Designing a small binder for a P-II nitrogen regulator

How does a small protein grip a surface that offers so much charge and so little grease? The site on this bacterial P-II family nitrogen regulator is mostly helical, with a cluster of glutamates on one side, arginine and lysine on the other, and a few nonpolar residues between. Covering those charges costs solvation energy that a binder must somehow repay.

The target sequence is: MKLLVFILNKEEHLEEILEAFLELNIKGATILDSVGMGSILARDIPIFAGFKNLLQGSRTANKTILTVLPDRLVESAVKAVEQIVGSLEDPGNGLMFVLDIEKVFGLSKAF

The starting design, a 79-residue minibinder, is: REILEVERDGDVLIVATGERFREGDDPWLHIEIDVELASDDPEAQKAARERGRRLGRRLRAEAREQGFKVESLVLLRVV

In silico complex, binder last:
Amino acid sequence: MKLLVFILNKEEHLEEILEAFLELNIKGATILDSVGMGSILARDIPIFAGFKNLLQGSRTANKTILTVLPDRLVESAVKAVEQIVGSLEDPGNGLMFVLDIEKVFGLSKAF
Amino acid sequence: REILEVERDGDVLIVATGERFREGDDPWLHIEIDVELASDDPEAQKAARERGRRLGRRLRAEAREQGFKVESLVLLRVV
């Protein structure tokens, strides 16, 4: 089993990516709201930035997609994502990495 | 690898292929749907991928009726 992590910069692609995962029988994913260091460093930070962030949320935030999948589906998942967002070698399309999972518990409920 | 279906409609060509394999006792069909489109317009590309997905839904349903477990992938190529 592998953990696939995809940092999605353009959230408009999220639903299409999840649909493609379902077509591959990747039946579960966890989506986190996240921000990159570059987005934080580029912000204009007034004294009240904390209150504005609580009220408005971060419109420059990215999404982080976490999914657990069989090793054989990793290449297909990468291809599916690239068909939707463009080549991951291009800046701004996102970042994907894959980790080995030593042990998994609760797979039928989590991912 | 076998050809499952070919569709032609104007500037769009769709070729569905299948690869059979076994995982444990389960027979599987891996379906790839190659969509060729002669336009780099983003809306046309999105529409072409959706056509591929509709074909994939039908082919997966047909394969399930024949006792396969199924997976599919849409691949778009701009020509």

Every structure and every effect of a substitution described here is computed rather than measured. Each round modifies the current lead, initially the starting design, and substitutions always refer to the binder.

Round one makes Phe21 to Tyr and Ser72 to Glu. Phe21 rests against target Arg72, while Ser72 shares a backbone hydrogen bond with target Glu23. With these substitutions, predicted affinity falls sharply. No reliable docking emerges; a new carboxylate beside the target's glutamate is a plausible cause, though the tyrosine may contribute.

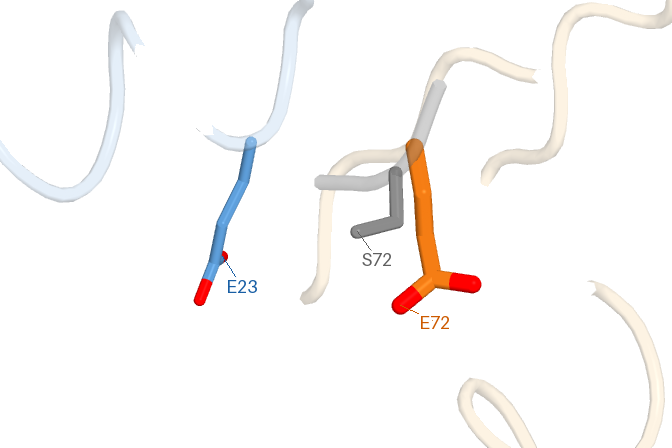
Ser72 to Glu beside target Glu23, with the old side chain gray, the new one orange and target residues blue. Each close-up shows one of several predicted models, with close polar atoms joined by dashes; the text goes by what most predictions agree on, which may be fewer bonds.

Round two makes Glu50 to Pro, at a helix position near the like charge of target Glu19, and Val70 to Ile, where the backbone bonds to target Asn25. The complex is expected to form less readily. Ile70 only grazes Asn25, and binder Arg53 loses its packing on target Glu16 and Glu23, despite small gains along the binder's fourth strand. Proline may distort the helix enough to outweigh any relief from repulsion.

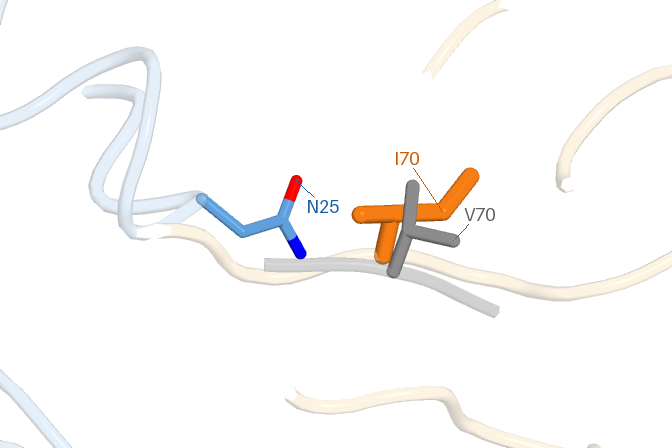
Val70 to Ile beside target Asn25.

Round three combines Phe21 to Leu, Glu50 to Asp, Arg60 to Asp and Val70 to Thr. The old residues lie by target Arg72, Glu19, Glu23 and Asn25, respectively. This variant is predicted to be a far worse binder than the current lead. Its placement is uncertain, but turning Arg60 into an acid beside a glutamate is one likely liability.

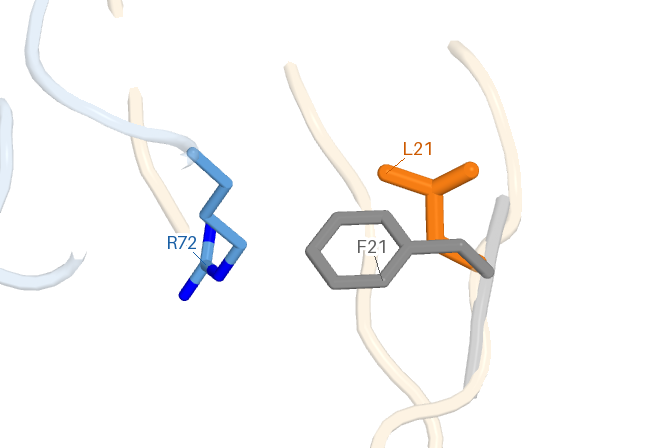
Phe21 to Leu near target Arg72, with the variant laid onto the earlier design's pose.

Round four makes Glu23 to Lys and Leu73 to Met. The binder's Glu23 forms a salt bridge with target Arg72, and its Leu73 sits against target Ser76, Lys79 and Ala80. The variant should bind less avidly in the model. Lys23 now faces a like charge, and Met73 keeps Ser76 but trades Lys79 and Ala80 for target Leu24. Either could account for the loss.

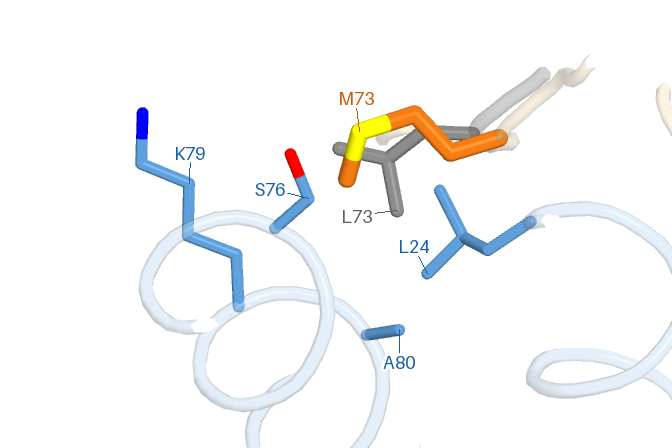
Leu73 to Met among target Leu24, Ser76, Lys79 and Ala80.

Round five makes Glu71 to Gln, Val74 to Ala, Leu75 to Ile and Leu76 to Phe. Glu71 touches target Leu24 and pairs with target Arg72. On the target, Val74 brushes Glu23 and Gln83, Leu75 lies on Lys79 and Gln83, and the Leu76 backbone bonds to Gln83. Predicted affinity decreases. Gln71 reduces the salt bridge to a hydrogen bond, Ile75 leaves Lys79, binder Arg49 loses its bridge to target Glu16, and binder Arg53 loses packing. Weaker charge pairing probably matters.

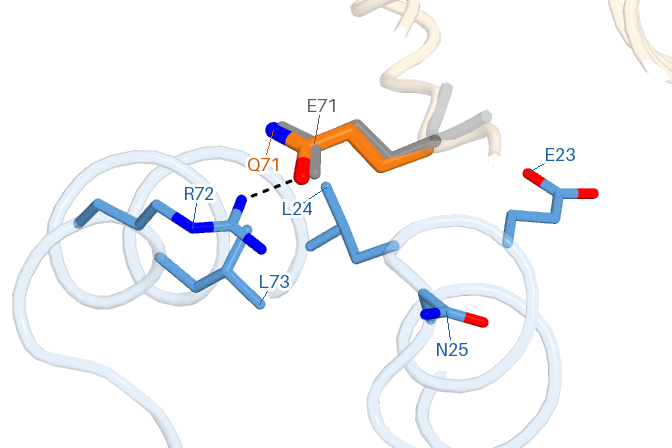
Glu71 to Gln near target Leu24 and Arg72.

Round six makes Gly52 to Ala and Arg64 to Glu, at helix positions with no lasting target contact. The complex is predicted to form more readily, and this becomes the current lead. Neither new residue engages the target, but binder Arg60 switches from packing on target Glu23 to hydrogen bonding with its backbone. A steadier helix could be responsible, although neither substitution is isolated.

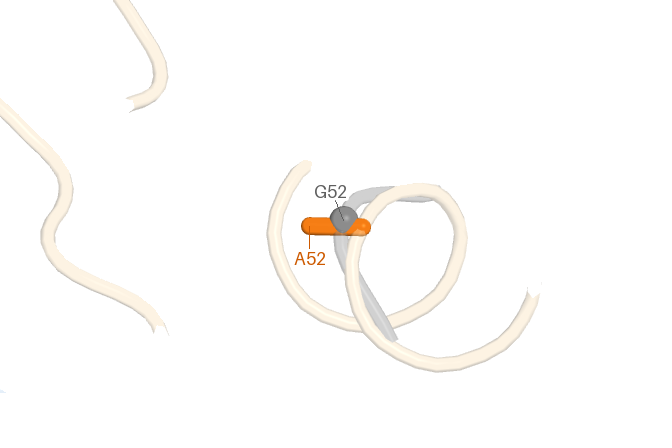
Gly52 to Ala, with no target residue close enough to be drawn.

Round seven combines Glu23 to His, Val70 to Leu, Ser72 to Gly and Leu76 to Ile. The originals meet target Arg72, Asn25, Glu23 and Gln83, respectively. The model rates this a much poorer binder and cannot place it confidently. Removing a bridging acid while putting flexible glycine into a hydrogen-bonded strand may loosen both attachments.

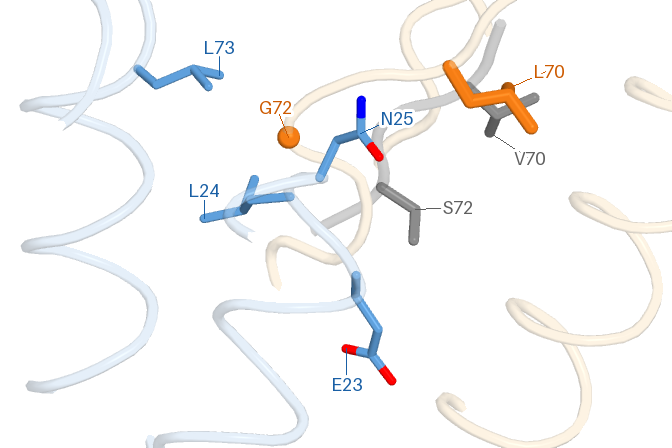
Ser72 to Gly and Val70 to Leu near target Glu23, Leu24 and Asn25, laid onto the earlier design's pose.

Round eight makes Ala44 to Arg, which starts without steady target contact, and Leu75 to Asn, which starts against target Lys79. Predicted binding is about as avid as before, and the current lead stays. Arg44 finds no partner and Asn75 merely skims target Lys79 and Gln83, suggesting that the leucine's packing is dispensable.

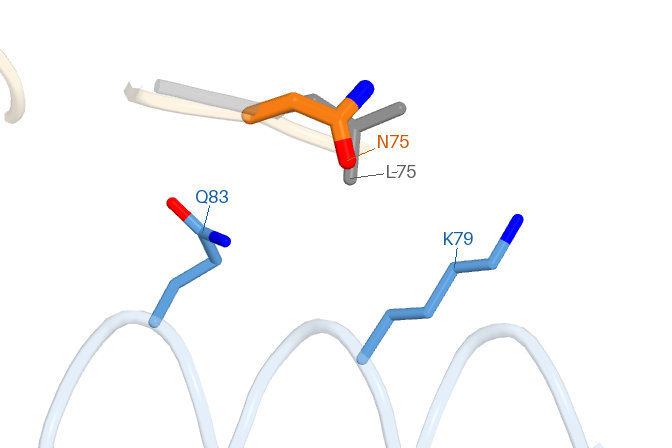
Leu75 to Asn beside target Lys79 and Gln83.

Round nine makes Arg53 to Met, Val70 to Glu, Glu71 to Asp and Leu73 to Ile. Arg53 bridges target Glu16 and Glu23; the others touch target Asn25, the Leu24 and Arg72 pair, and the patch around Ala80, respectively. Affinity is expected to drop steeply. No dependable pose appears, perhaps because methionine cannot pair with the acids and aspartate has less reach than glutamate.

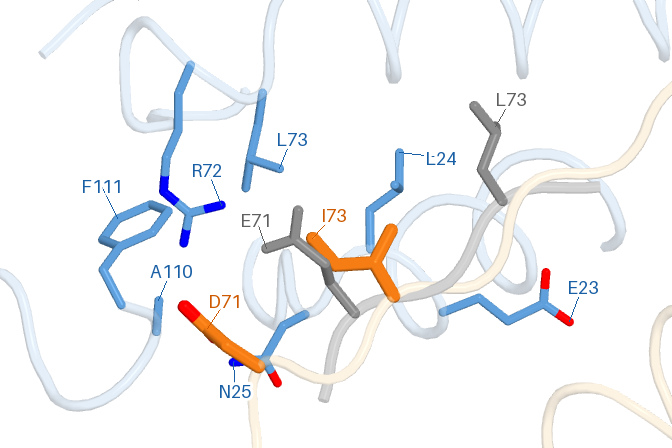
Leu73 to Ile and Glu71 to Asp near target Leu24, Arg72 and Leu73, laid onto the earlier design's pose.

Round ten makes Arg60 to Ile and Val70 to Met. Arg60 bonds to the backbone of target Glu23, and Val70 lightly touches target Asn25. The modelled complex forms far less readily. Ile60 loses contact and Met70 adds nothing new. Binder Arg49 gives up target Glu16 while gaining a bond to Gln83, and binder Arg53 stops packing on Glu16. Losing the hydrogen-bond donor at position 60 may unsettle the helix's fit.

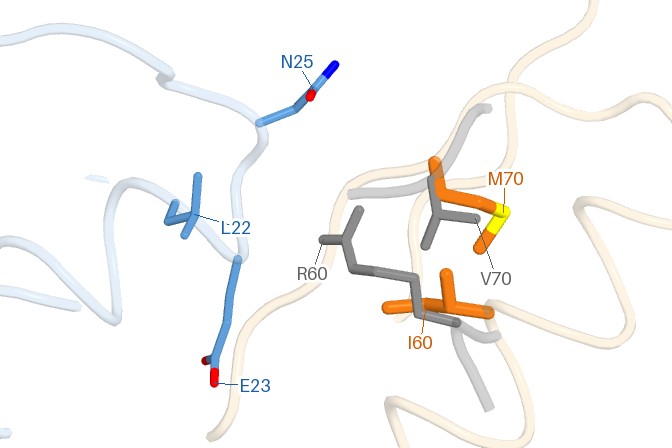
Arg60 to Ile and Val70 to Met near target Leu22, Glu23 and Asn25.

Round eleven makes Arg60 to Lys and Leu76 to Ile, at positions that hydrogen bond to target Glu23 and Gln83, respectively. The prediction is a worse binder. Ile76 preserves the backbone bond, but Lys60 makes no steady contact, and binder Arg53 shifts from target Glu16 to Glu19. Positive charge alone seems insufficient at position 60; arginine's reach and guanidinium group may be needed.

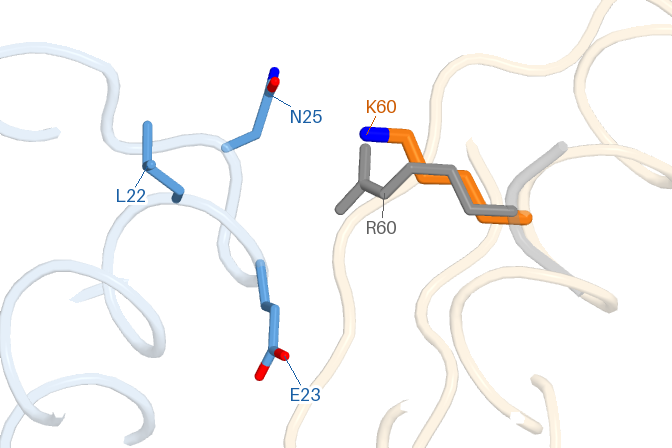
Arg60 to Lys near target Leu22, Glu23 and Asn25.

Round twelve combines His30 to Ile, Arg49 to Gln, Val70 to Leu and Leu73 to Tyr. His30 grazes target Ser76, Arg49 links target Glu16 and Gln83, Val70 skims target Asn25, and Leu73 covers the target's Ala80 patch. Binding should be much less avid, by prediction. The docking is unresolved, leaving the lost charge and the bulky tyrosine as suspects.

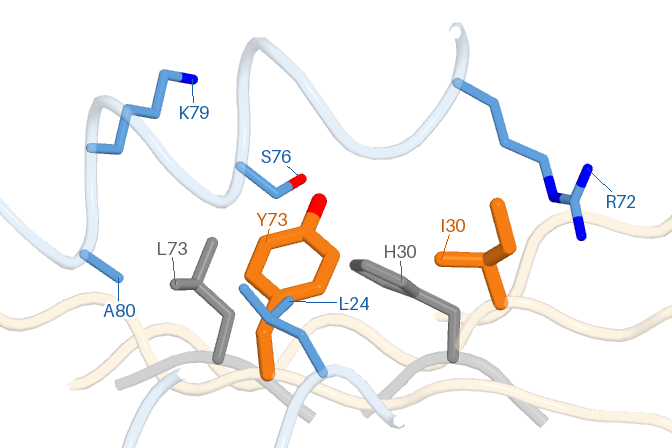
Leu73 to Tyr and His30 to Ile near target Ser76, Lys79 and Ala80.

Round thirteen makes Arg8 to Ala, which has no steady target contact to lose, and Arg53 to Phe, at the residue bridging target Glu16 and Glu23. Computed affinity falls heavily. Phe53 lies against Glu23 but cannot neutralize it. Binder Arg57 and Ser72 pick up that glutamate, while binder Arg49 loses Glu16. As with methionine, a nonpolar residue here probably leaves the acidic cluster poorly compensated.

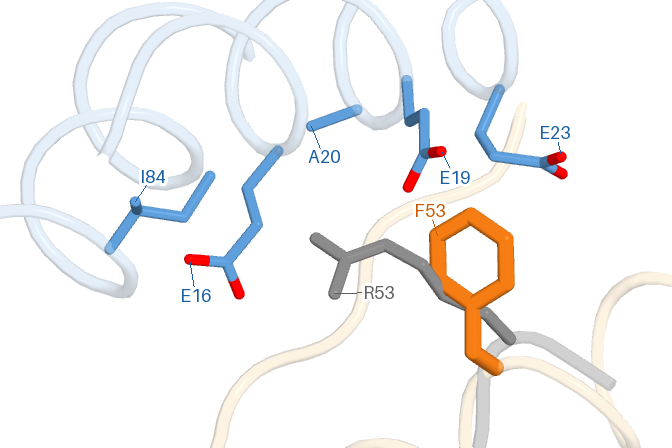
Arg53 to Phe facing target Glu16, Glu19 and Glu23.

Round fourteen makes Glu71 to Gln and Leu75 to His. Glu71 engages target Leu24 and Arg72, and Leu75 rests on target Lys79. The complex is expected to form less readily. Gln71 keeps Leu24 but again offers Arg72 only a hydrogen bond, and His75 moves onto target Gln83. Since position 75 tolerates asparagine, the missing salt bridge is the likelier cause.

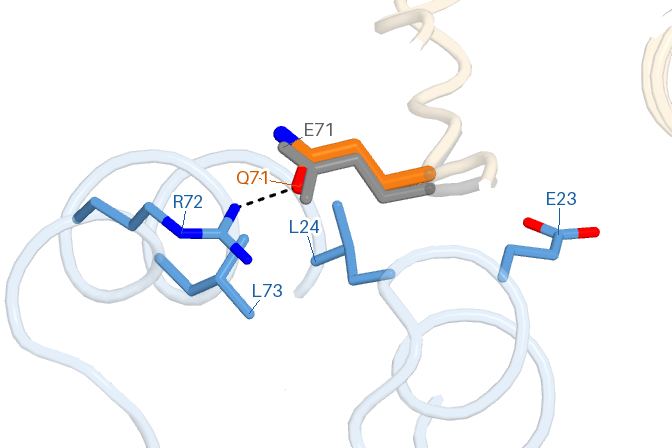
Glu71 to Gln beside target Leu24 and Arg72.

Round fifteen makes Ile3 to Val, Arg51 to Glu, Ala52 to Gly and Arg77 to Glu, all at positions without steady target contact. The variant is predicted to be about as good a binder as the current lead, which is retained. The new residues also stay clear, though binder Glu50 approaches the like charge of target Glu19. Restoring glycine without evident cost cautions against crediting Ala52 alone for round six.

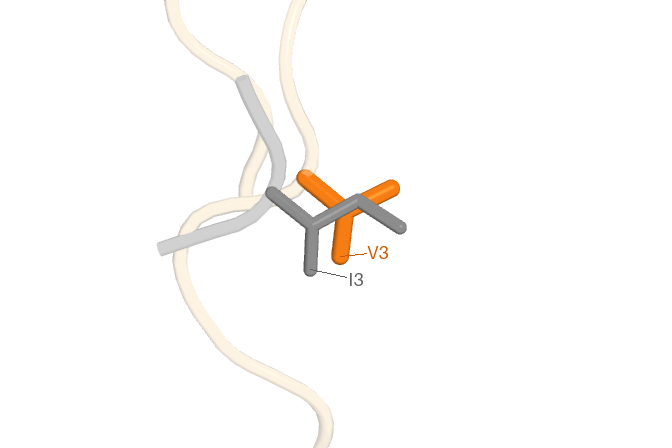
Ile3 to Val, with no target residue close enough to be drawn.

Round sixteen makes Ile33 to Leu, Val35 to Ile, Arg54 to Glu and Leu75 to Asn. Only Leu75 has a steady target partner, Lys79. The variant should bind more avidly in the model, and it becomes the current lead. Asn75 just brushes target Gln83 and the other three remain out of contact, so the contacts do not explain the gain.

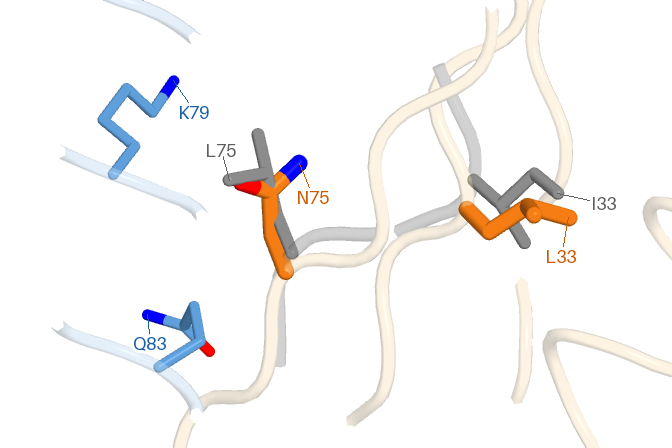
Leu75 to Asn and Ile33 to Leu, with target Lys79 and Gln83.

That design is the best overall, carrying Gly52 to Ala and Arg64 to Glu together with Ile33 to Leu, Val35 to Ile, Arg54 to Glu and Leu75 to Asn. It is predicted to bind better than the start, through a confidently modelled interface.

Its sequence is: REILEVERDGDVLIVATGERFREGDDPWLHIELDIELASDDPEAQKAARERARELGRRLRAEAEEQGFKVESLVNLRVV

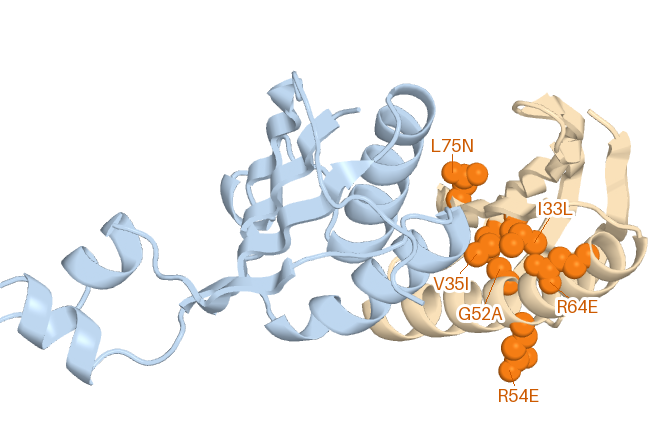
The whole final complex, target pale blue and binder pale orange, with side chains that differ from the start as orange spheres.

The predictions favor a binder that answers each charged patch with its opposite. On the binder's helix, Arg49, Arg53 and Arg57 meet target Glu16, Glu19 and Glu23, and Arg60 bonds to the Glu23 backbone. Target Arg72 is best served by the acids at binder positions 23 and 71, with Phe21 alongside. Binder Leu73 supplies nonpolar cover for target Ser76, Lys79 and Ala80, and binder Trp28 rests on target Asn25. The backbones of binder Val70, Ser72 and Leu76 bond to target Asn25, Glu23 and Gln83, respectively, while position 75 can be polar.

The models disfavor variants that replace the contacting arginines, remove the acids facing target Arg72, add acids beside its glutamates, or put proline in the helix, though these substitutions all come in combinations. The predicted gains come from keeping that network and varying the residues around it.